# Mutants of a nanobody designed against phosphoribosylglycinamide formyltransferase

The starting design is a 124-residue nanobody (VHH) that sits against helices and adjoining loops of a bacterial phosphoribosylglycinamide formyltransferase. All structures and effects described here are computed predictions rather than measurements. Residues are numbered sequentially along each chain, not by an antibody scheme.

Target: MSKKIRLAVFVSGGGTNLQTIIDACAANEINAEVAFVLSSRKKAFAIERAKKAGINYAVYSPKKYNSSQEFSEAIMAELQKHNIDLVVLAGFMSILSPDFIKKYANRIMNTHPSLLPSFGGKGCYGIRVHQRVLEYGVKCTGATIMFINENVDTGPIILQEAIPVLNDDSAESLQQRVLKLEHNLYKKAIGLFADNRLKIEGRVVKILPKNEGDCNND

Starting design: QVQLQESGGGLVQAGGSLRLSCAASEHTSSIIAMGWFRQAPGKEREFVAAIELLFDFTYYADSVKGRFTISRDNAKRTQYLQMSSLKPEDTAVYYCAAATSDVNPGEPEDMRYWGQGTQVTVSS

The predicted pose of the binder on its target:
């Protein structure tokens, strides 16, 4: 049995993705543990999820730093204390420096509530993604899990799944259907990383076959 | 358009209990959290309690933790705030609110829908 990888989960808000990951780890659905929760906001609901689960947490407010570089330096120092294998962005609304991204190269994941490259980039977050989907009139949308590079929403894609846009969808109903898809895909992507089943070749992430010698892996 | 209607406010003596209700005008799956805020005269609106509906996760302001309980009845599209051991400091207008995205429902600016408020007065 392989050693559990250690996750740092970064949040700014309610943290339903964090809760999905906590539950999946506790149920042994993925070979990982949430070792640390970092919030960019003091009053984020996600902090209470960490407290109730007995997970180490801290608040790092970007407003208290002179630059994204200083902010990211403080975070890197914190993460070194916790032996982090994978950084998981889960509703994290702050910019990480190029030095941070380089230090954790190929070890930072995020989710986006569209089929990237469609409806990504600056200004496309939260409900605005779904509003833009409906305004354009596309018939399919979905969710994307990707690694992070220095450019917004442009890192190598790990998993992607489409769902139909329904005639009677509102931005809110579509958001809820996509959020459920995001939760499912995110725990799958983290599981694949934990099992060493992701191979990055340039911009392409290949999913390697499961080890046949691990017959009791549920 | 979702509208929220509070009820159950009133006058109560210190140490007493009240139960506030918040009914939604229509059922919508897009609401992911509901909560309560309060505002005393001359003060800013402050967070009281919230329930996140995907995991039934509850959260309370420190000032009310252990005394107030938030709950819901999905069939009636209603949430409740059970208030016990009331203090004069709990006197305020209480507002029901709802959020439609995975933001921080403890922040008033993150709430999508608001009720009109119900007065709670706790006498000593």
């Amino acid at each position: 049995m392989s050693k559990k990888i250690r996750l740092a989960v970064f949040v700014s808000g309610g943290g339903t993705n964090l809760q999905t990951i906590i539950d999946a780890c506790a149920a042994n659905e993925i070979n990982a543990e949430v070792a640390f929760v970092l919030s960019s906001r003091k009053k984020a609901f996600a902090i209470e999820r960490a407290k109730k689960a007995g997970i180490n947490y801290a608040v790092y407010s970007p407003k208290k730093y002179n630059s994204s570089q200083e902010f990211s330096e403080a975070i890197m120092a914190e993460l070194q204390k916790h032996n982090i294998d994978l950084v998981v962005l889960a509703g994290f609304m702050s910019i990480l420096s190029p030095d941070f991204i380089k230090k954790y190269a190929n070890r930072i994941m995020n989710t986006h509530p569209s089929l990237l490259p469609s409806f990504g980039g600056k200004g496309c977050y939260g409900i605005r993604v779904h509003q833009r989907v409906l305004e354009y009139g596309v018939k399919c949308t979905g969710a994307t899990i990707m690694f992070i590079n220095e450019n917004v929403d442009t890192g190598p894609i790990i998993l992607q799944e489409a769902i139909p846009v329904l005639n009677d969808d509102s931005a809110e109903s579509l958001q809820q259907r996509v959020l459920k898809l995001e939760h499912n895909l995110y725990k799958k992507a983290i599981g694949l990383f934990a099992d060493n089943r992701l191979k990055i070749e340039g911009r392409v992430v290949k999913i390697l076959p499961k080890n046949e010698g691990d017959c009791n892996n549920d | 358009q979702v509208q929220l209607q509070e009820s159950g406010g009133g006058l109560v003596q210190a140490g007493g209990s009240l139960r506030l209700s918040c009914a939604a005008s229509e059922h919508t799956s897009s609401i992911i959290a509901m909560g309560w805020f309060r505002q005393a005269p001359g003060k800013e609106r402050e967070f009281v309690a919230a329930i996140e509906l995907l995991f039934d996760f509850t959260y309370y302001a420190d000032s009310v933790k252990g005394r107030f309980t938030i709950s819901r009845d999905n069939a009636k599209r209603t949430q409740y705030l059970q208030m016990s051991s009331l203090k004069p400091e709990d006197t305020a207008v209480y507002y029901c609110a709802a959020a439609t995205s995975d933001v921080n429902p403890g922040e008033p600016e993150d709430m999508r829908y608001w009720g009109q408020g119900t007065q709670v007065t706790v006498s000593s």

Binder CDR2 lies across target Thr16, Gln19 and Thr20 and the helix running from Phe45 to Lys52, with framework Phe47 also touching Phe45. CDR3 follows the target's Gly13–Gly15 loop and reaches Arg41 and Lys43, while CDR1 meets Glu172 and Gln176. Each mutant is compared with the parent sequence, the best design up to that point. All mutations are in the binder.

(1) Glu52Asn/Phe55Val. In the parent, Glu52 touches target Thr16 and forms a salt bridge with Arg49, and Phe55 rests on Thr16, Gln19 and Thr20. The mutant is expected to be a much weaker binder and is dropped. It has no reliably predicted orientation on the target. Asparagine lacks the charge to pair with Arg49 and valine covers less helix than a phenyl ring, so either loss could be responsible.

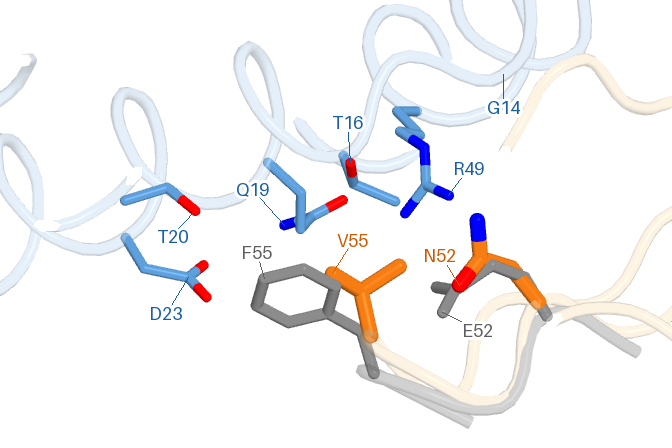
Glu52Asn/Phe55Val overlaid on the parent's pose near target Thr16, Gln19, Thr20 and Arg49, with old side chains gray, new ones orange and target residues blue. The close-ups each come from a single predicted structure, whose polar contacts are dashed; some don't hold up in repeat predictions, and the text doesn't count them.

(2) Ser30Gly/Leu54Ile. Ser30 in CDR1 contacts target Glu172, and Leu54 in CDR2 contacts Thr16. This mutant ranks better and becomes the parent sequence. The Gly30 backbone hydrogen-bonds to Gln176, Ile54 lies against His183, and binder Asp102 gains a backbone hydrogen bond with Gly14. Glycine's flexibility may let CDR1 settle against the helix, although the reshaped hydrophobic side chain at 54 could equally account for the gain.

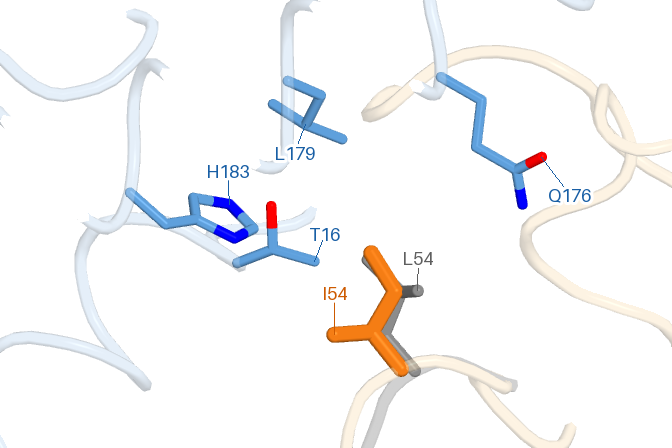
Leu54Ile with target Thr16, Gln176, Leu179 and His183.

(3) Tyr59Met/Val103Ser. Tyr59 leans on target Phe45 and Glu48, while Val103 makes a backbone-to-backbone hydrogen bond with Gly14. The pair is predicted to stabilize the complex, and both mutations are carried forward. Met59 and Ser103 keep the same partners as their predecessors, so the contacts do not explain the improvement. Flexible methionine may simply fit the Phe45 ring more comfortably.

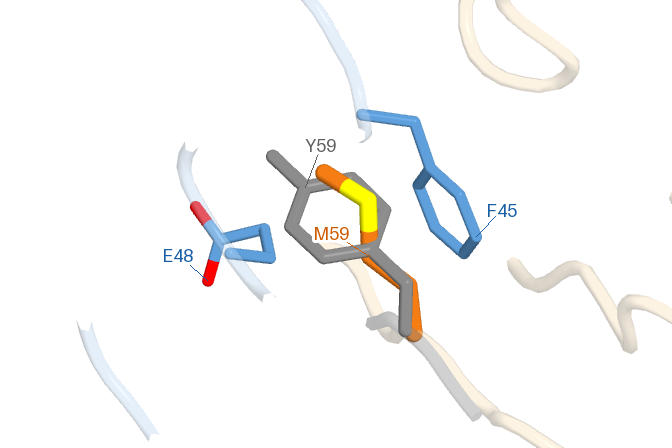
Tyr59Met beside target Phe45 and Glu48.

(4) Asn104Ser/Asp110Gly/Arg112Leu. In CDR3, Asn104 hydrogen-bonds to the backbone of target Ser12 and Phe45 and touches Gly13 and Ala44. Asp110 forms a salt bridge with Arg41, and Arg112 forms one with Glu172. The predicted effect is roughly neutral, and the parent is retained. Ser104 only grazes Arg41, Leu112 only grazes Glu172, Gly110 has no stable partner, and Ser103 loses its bond to Gly14. Binder Glu107 takes over the salt bridge with Arg41, which may offset these losses.

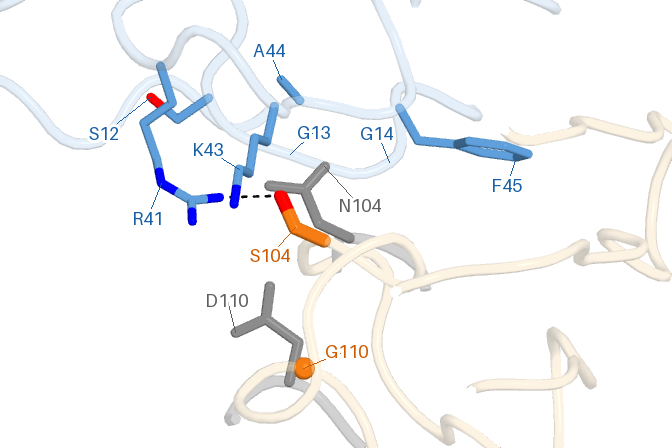
Asn104Ser/Asp110Gly with target Ser12, Gly13, Arg41, Ala44 and Phe45.

(5) Glu52Gln/Ile54Asn/Asn104Arg. The original residues contact target Thr16 and Arg49 (Glu52), His183 (Ile54), and Ser12, Gly13, Ala44 and Phe45 (Asn104). The mutant ranks far worse and is discarded. The prediction does not settle on a binding mode. Glutamine keeps the shape of Glu52 without its charge, Asn54 makes a hydrophobic contact polar, and Arg104 brings bulk and positive charge toward Arg41 and Lys43. Any of these could be the cause.

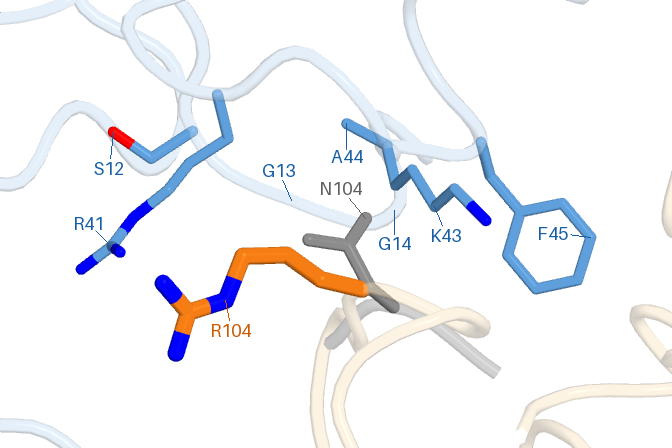
Asn104Arg near target Ser12, Gly13, Arg41, Lys43 and Phe45.

(6) Gly30Ser/Met59Tyr. Two starting residues return, replacing Gly30, whose backbone bonds to target Gln176, and Met59, which lies on Phe45 and Glu48. The reversion is expected to hurt, so the parent stands. Ser30 goes back to Glu172, the Ser29 backbone picks up Gln176, and Tyr59 keeps both neighbors. In CDR3, Asn104 loses Ser12, Glu107 loses Lys43 and Asp110 loses Arg41. At least one of Gly30 and Met59 therefore appears useful, perhaps by influencing how the whole nanobody sits.

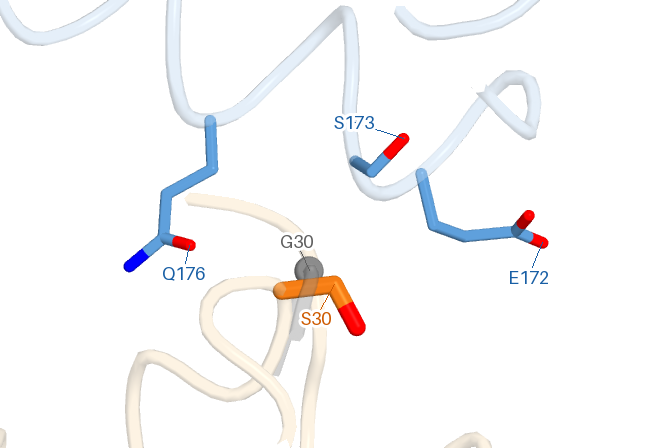
Gly30Ser with target Glu172, Ser173 and Gln176.

(7) Phe55Ile/Phe57Ser/Arg112Leu. Phe55 covers target Thr16, Gln19 and Thr20, Phe57 spans Phe45, Glu48, Arg49 and Lys52, and Arg112 pairs with Glu172. The predicted effect is strongly negative, and none of the three is kept. The nanobody can no longer be placed with confidence. Since Arg112Leu was tolerated in mutant 4, the likelier cause is the loss of one or both rings, whose broad faces can rest on the aliphatic parts of polar side chains.

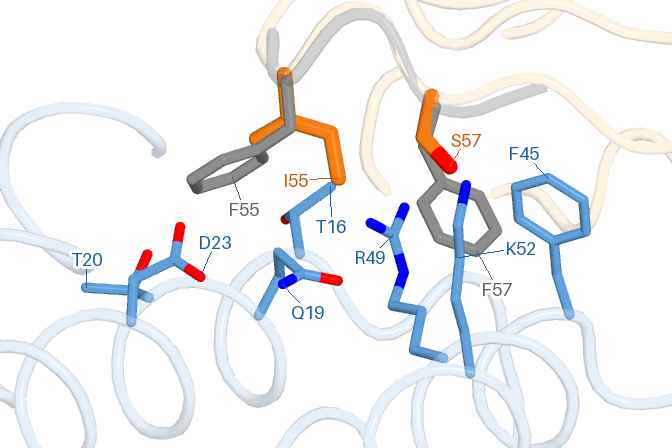
Phe55Ile/Phe57Ser overlaid on the parent's pose, with target Thr16, Gln19, Thr20, Phe45, Arg49 and Lys52.

(8) Thr58Met/Asn104Gly/Asp110Asn. Thr58 only brushes target Phe45, Asn104 bonds to the backbone of Ser12 and Phe45, and Asp110 pairs with Arg41. The mutant is expected to be a stronger binder and becomes the parent sequence. Neither Met58 nor Asn110 holds a steady contact, Gly104 lightly touches Gly13, Gly14 and Phe45, and Ser103 loses its bond to Gly14. However, Glu107 now pairs with Arg41, as in mutant 4, and Glu52 gains contact with Phe45. The benefit is probably indirect, perhaps from a more pliable CDR3, and cannot be assigned to one mutation.

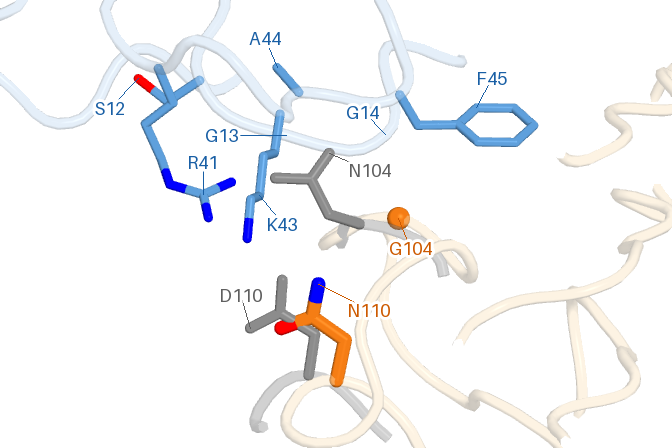
Asn104Gly/Asp110Asn with target Ser12, Gly13, Gly14, Arg41 and Phe45.

(9) Gly30Met/Ser101His/Ser103Asn. All three small residues now make only light contact: Gly30 with target Glu172, Ser173 and Gln176, Ser101 with Gln175, and Ser103 with Gly13 and Gly14. Enlarging them is predicted to destabilize the complex severely, and the parent is kept. Met30 presses on Glu172 and Ser173, His101 reaches Ile127 and hydrogen-bonds to Gln175, and Asn103 remains in light contact. Meanwhile, Ile31 loses its backbone bond to Gln176, Glu52 leaves Thr16, and Glu107 loses its salt bridge with Arg41. The added bulk seems to gain local contacts by displacing more valuable ones.

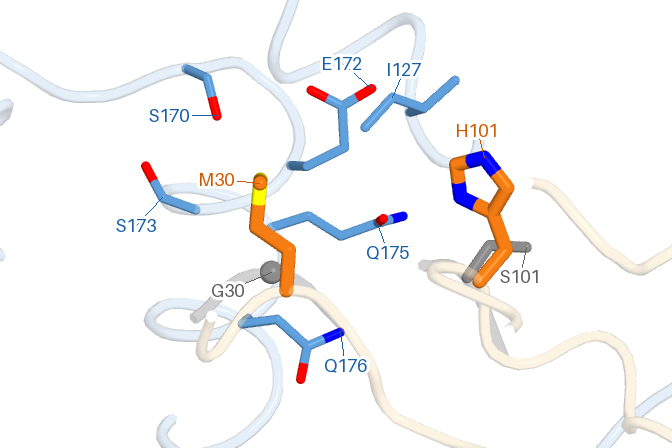
Gly30Met/Ser101His with target Ile127, Glu172, Ser173, Gln175 and Gln176.

(10) Ile31Tyr/Glu52Tyr. The Ile31 backbone bonds to target Gln176, and Glu52 touches Thr16 and Phe45 while pairing with Arg49. This mutant ranks far worse and is set aside. No dependable arrangement of the complex emerges. Tyrosine at 52 removes the charge and may crowd the space beside Phe45, although Tyr31 could also disturb CDR1.

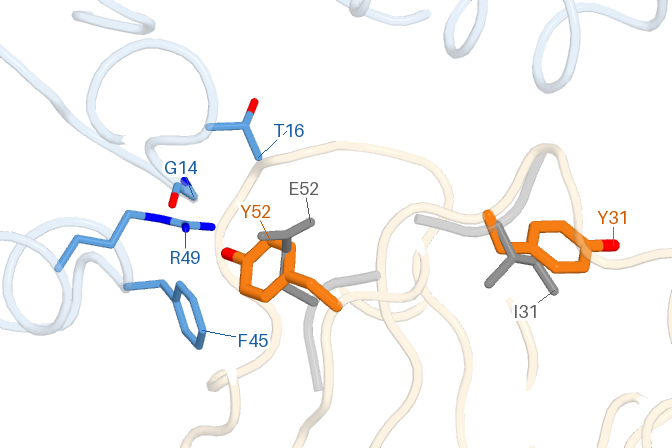
Ile31Tyr/Glu52Tyr overlaid on the parent's pose near target Gly14, Thr16, Phe45 and Arg49.

(11) Ser101Lys/Ser103Ala. Ser101 skims target Gln175, and Ser103 skims Gly13 and Gly14. The substitutions are expected to hurt considerably and are not adopted. The new residues make the same faint contacts and Ile54 gains Thr16, but the Glu107–Arg41 salt bridge disappears. Mutant 9 also replaced both serines and lost this bridge, suggesting that one or both help to shape CDR3.

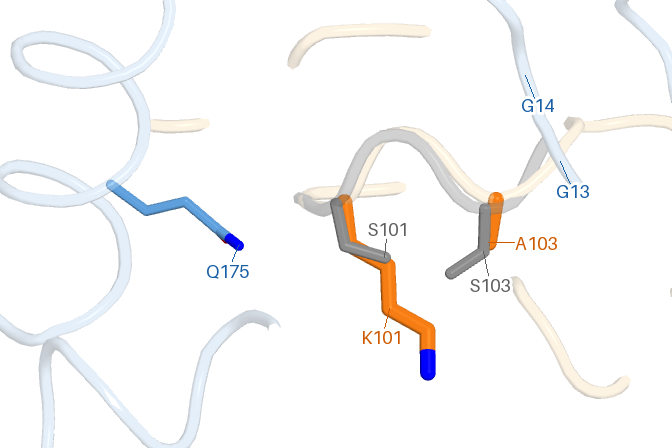
Ser101Lys/Ser103Ala with target Gly13, Gly14 and Gln175.

(12) Ser29Tyr/Asp102Asn. Ser29 has marginal contact with target Ser173 and Gln176. Asp102 nestles against Gly14 and Thr16, hydrogen-bonding to the backbone of both and to the Thr16 side chain. A much weaker binder is predicted, so the parent remains. The mutant's position on the target is uncertain. Asp102 sits at the start of a helix, where exposed backbone NH groups generally favor a carboxylate over a neutral amide. That is a plausible explanation, though the bulk of Tyr29 may contribute.

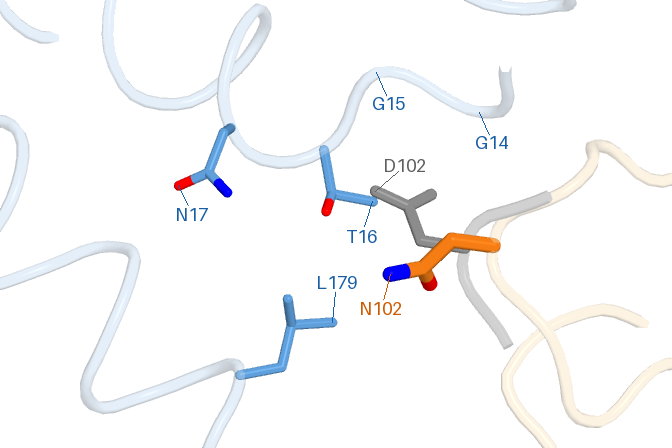
Asp102Asn with target Gly14, Gly15, Thr16 and Asn17.

(13) Phe55Tyr/Arg112Tyr/Tyr113Asn. Phe55 lies on target Thr16, Gln19 and Thr20, while Arg112 forms a salt bridge with Glu172 and Tyr113 grazes the same residue. The predicted effect is large and negative, and the mutant is dropped. Tyr55 keeps the ring's contacts and adds a hydrogen bond to Thr20, but Tyr112 hardly reaches Glu172 and Asn113 has no consistent partner. Mutant 4 tolerated losing the Glu172 bridge, so that loss alone may not explain the result. Burial of the new hydroxyl or an altered CDR3 base could also matter.

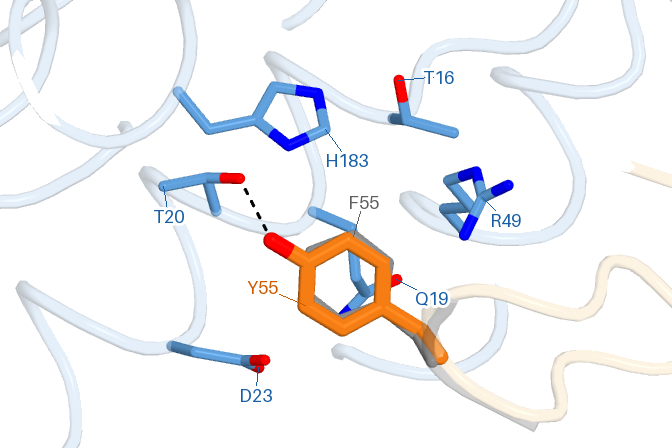
Phe55Tyr with target Thr16, Gln19, Thr20 and Asp23.

(14) Glu52Leu/Ile54Asp. Glu52 contacts target Thr16, Phe45 and Arg49, and Ile54 rests on His183. Together the mutations are predicted to destabilize the complex greatly, and neither is kept. The modelling yields no trustworthy placement. An acid at 54 apparently cannot stand in for the one at 52, and it may itself be poorly suited to the surface near His183 and Leu179.

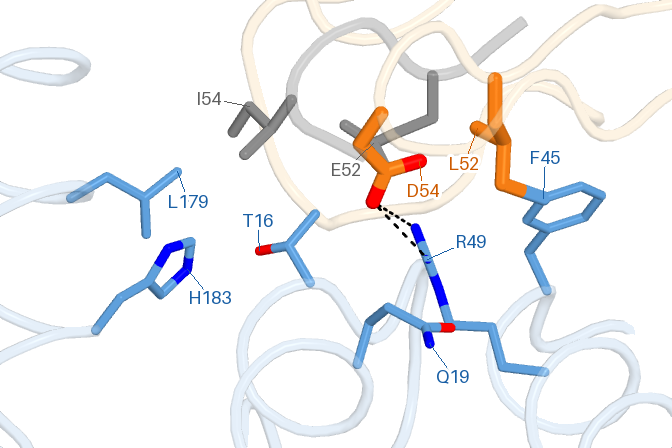
Glu52Leu/Ile54Asp with target Thr16, Phe45, Arg49, Leu179 and His183.

(15) Ile31Val/Glu52Asp. Ile31 bonds through its backbone to target Gln176, and Glu52 adds contacts with Thr16 and Phe45 to its Arg49 salt bridge. The mutant ranks about level with the parent, which is retained. Val31 preserves the backbone bond. The shorter Asp52 gives up Thr16 and Phe45 but still pairs with Arg49, while Ile54 gains Thr16 and Phe55 gains His183. Every uncharged replacement at 52 came with a large drop, albeit always alongside other mutations, so charge appears to matter more here than length.

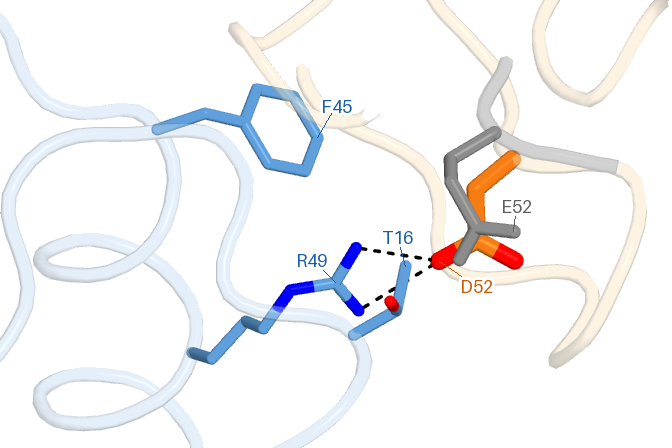
Glu52Asp with target Thr16, Phe45 and Arg49.

The best design overall is mutant 8, which carries Ser30Gly/Leu54Ile/Thr58Met/Tyr59Met/Val103Ser/Asn104Gly/Asp110Asn. It ranks far better than the starting design, and its interface is predicted with confidence.

Final design: QVQLQESGGGLVQAGGSLRLSCAASEHTSGIIAMGWFRQAPGKEREFVAAIELIFDFMMYADSVKGRFTISRDNAKRTQYLQMSSLKPEDTAVYYCAAATSDSGPGEPENMRYWGQGTQVTVSS

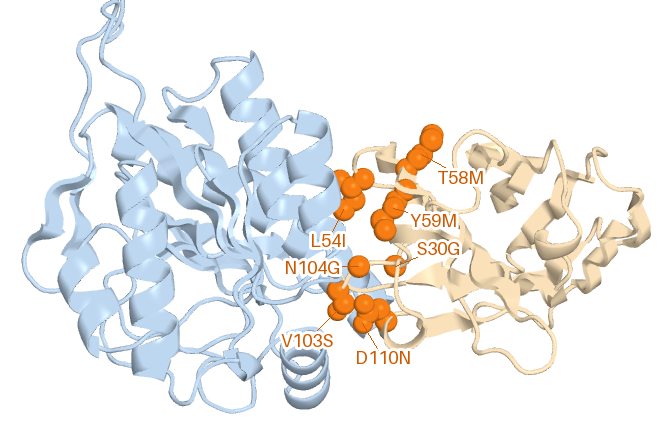
The final complex, with the target pale blue, the binder pale orange and side chains that differ from the starting design shown as orange spheres.

Against this target, the predictions favor acidic binder residues at three sites: Glu or Asp at 52 facing target Arg49, Asp102 at the Gly14–Thr16 turn, and Glu107 beside Arg41 and Lys43. They also favor a hydrophobic CDR2 surface, with Phe55 over target Thr16, Gln19 and Thr20, Phe57 along the Phe45–Lys52 helix, Ile54 at His183 and Met59 at Phe45. On the other flank, binder residues 31 and 32 hold Gln176, and Arg112 pairs with Glu172, although that bridge appears more dispensable. Small residues suit binder positions 30, 101, 103 and 104, with serine preferred at 101 and 103 in the final design.

The changes to avoid, as far as combined mutations can show, are neutralizing 52 or 102, shrinking the two phenylalanines, making 54 polar, and adding bulk where CDR1 and CDR3 approach the target. A new hydrogen bond is not in itself a predicted gain, particularly when established contacts are lost elsewhere.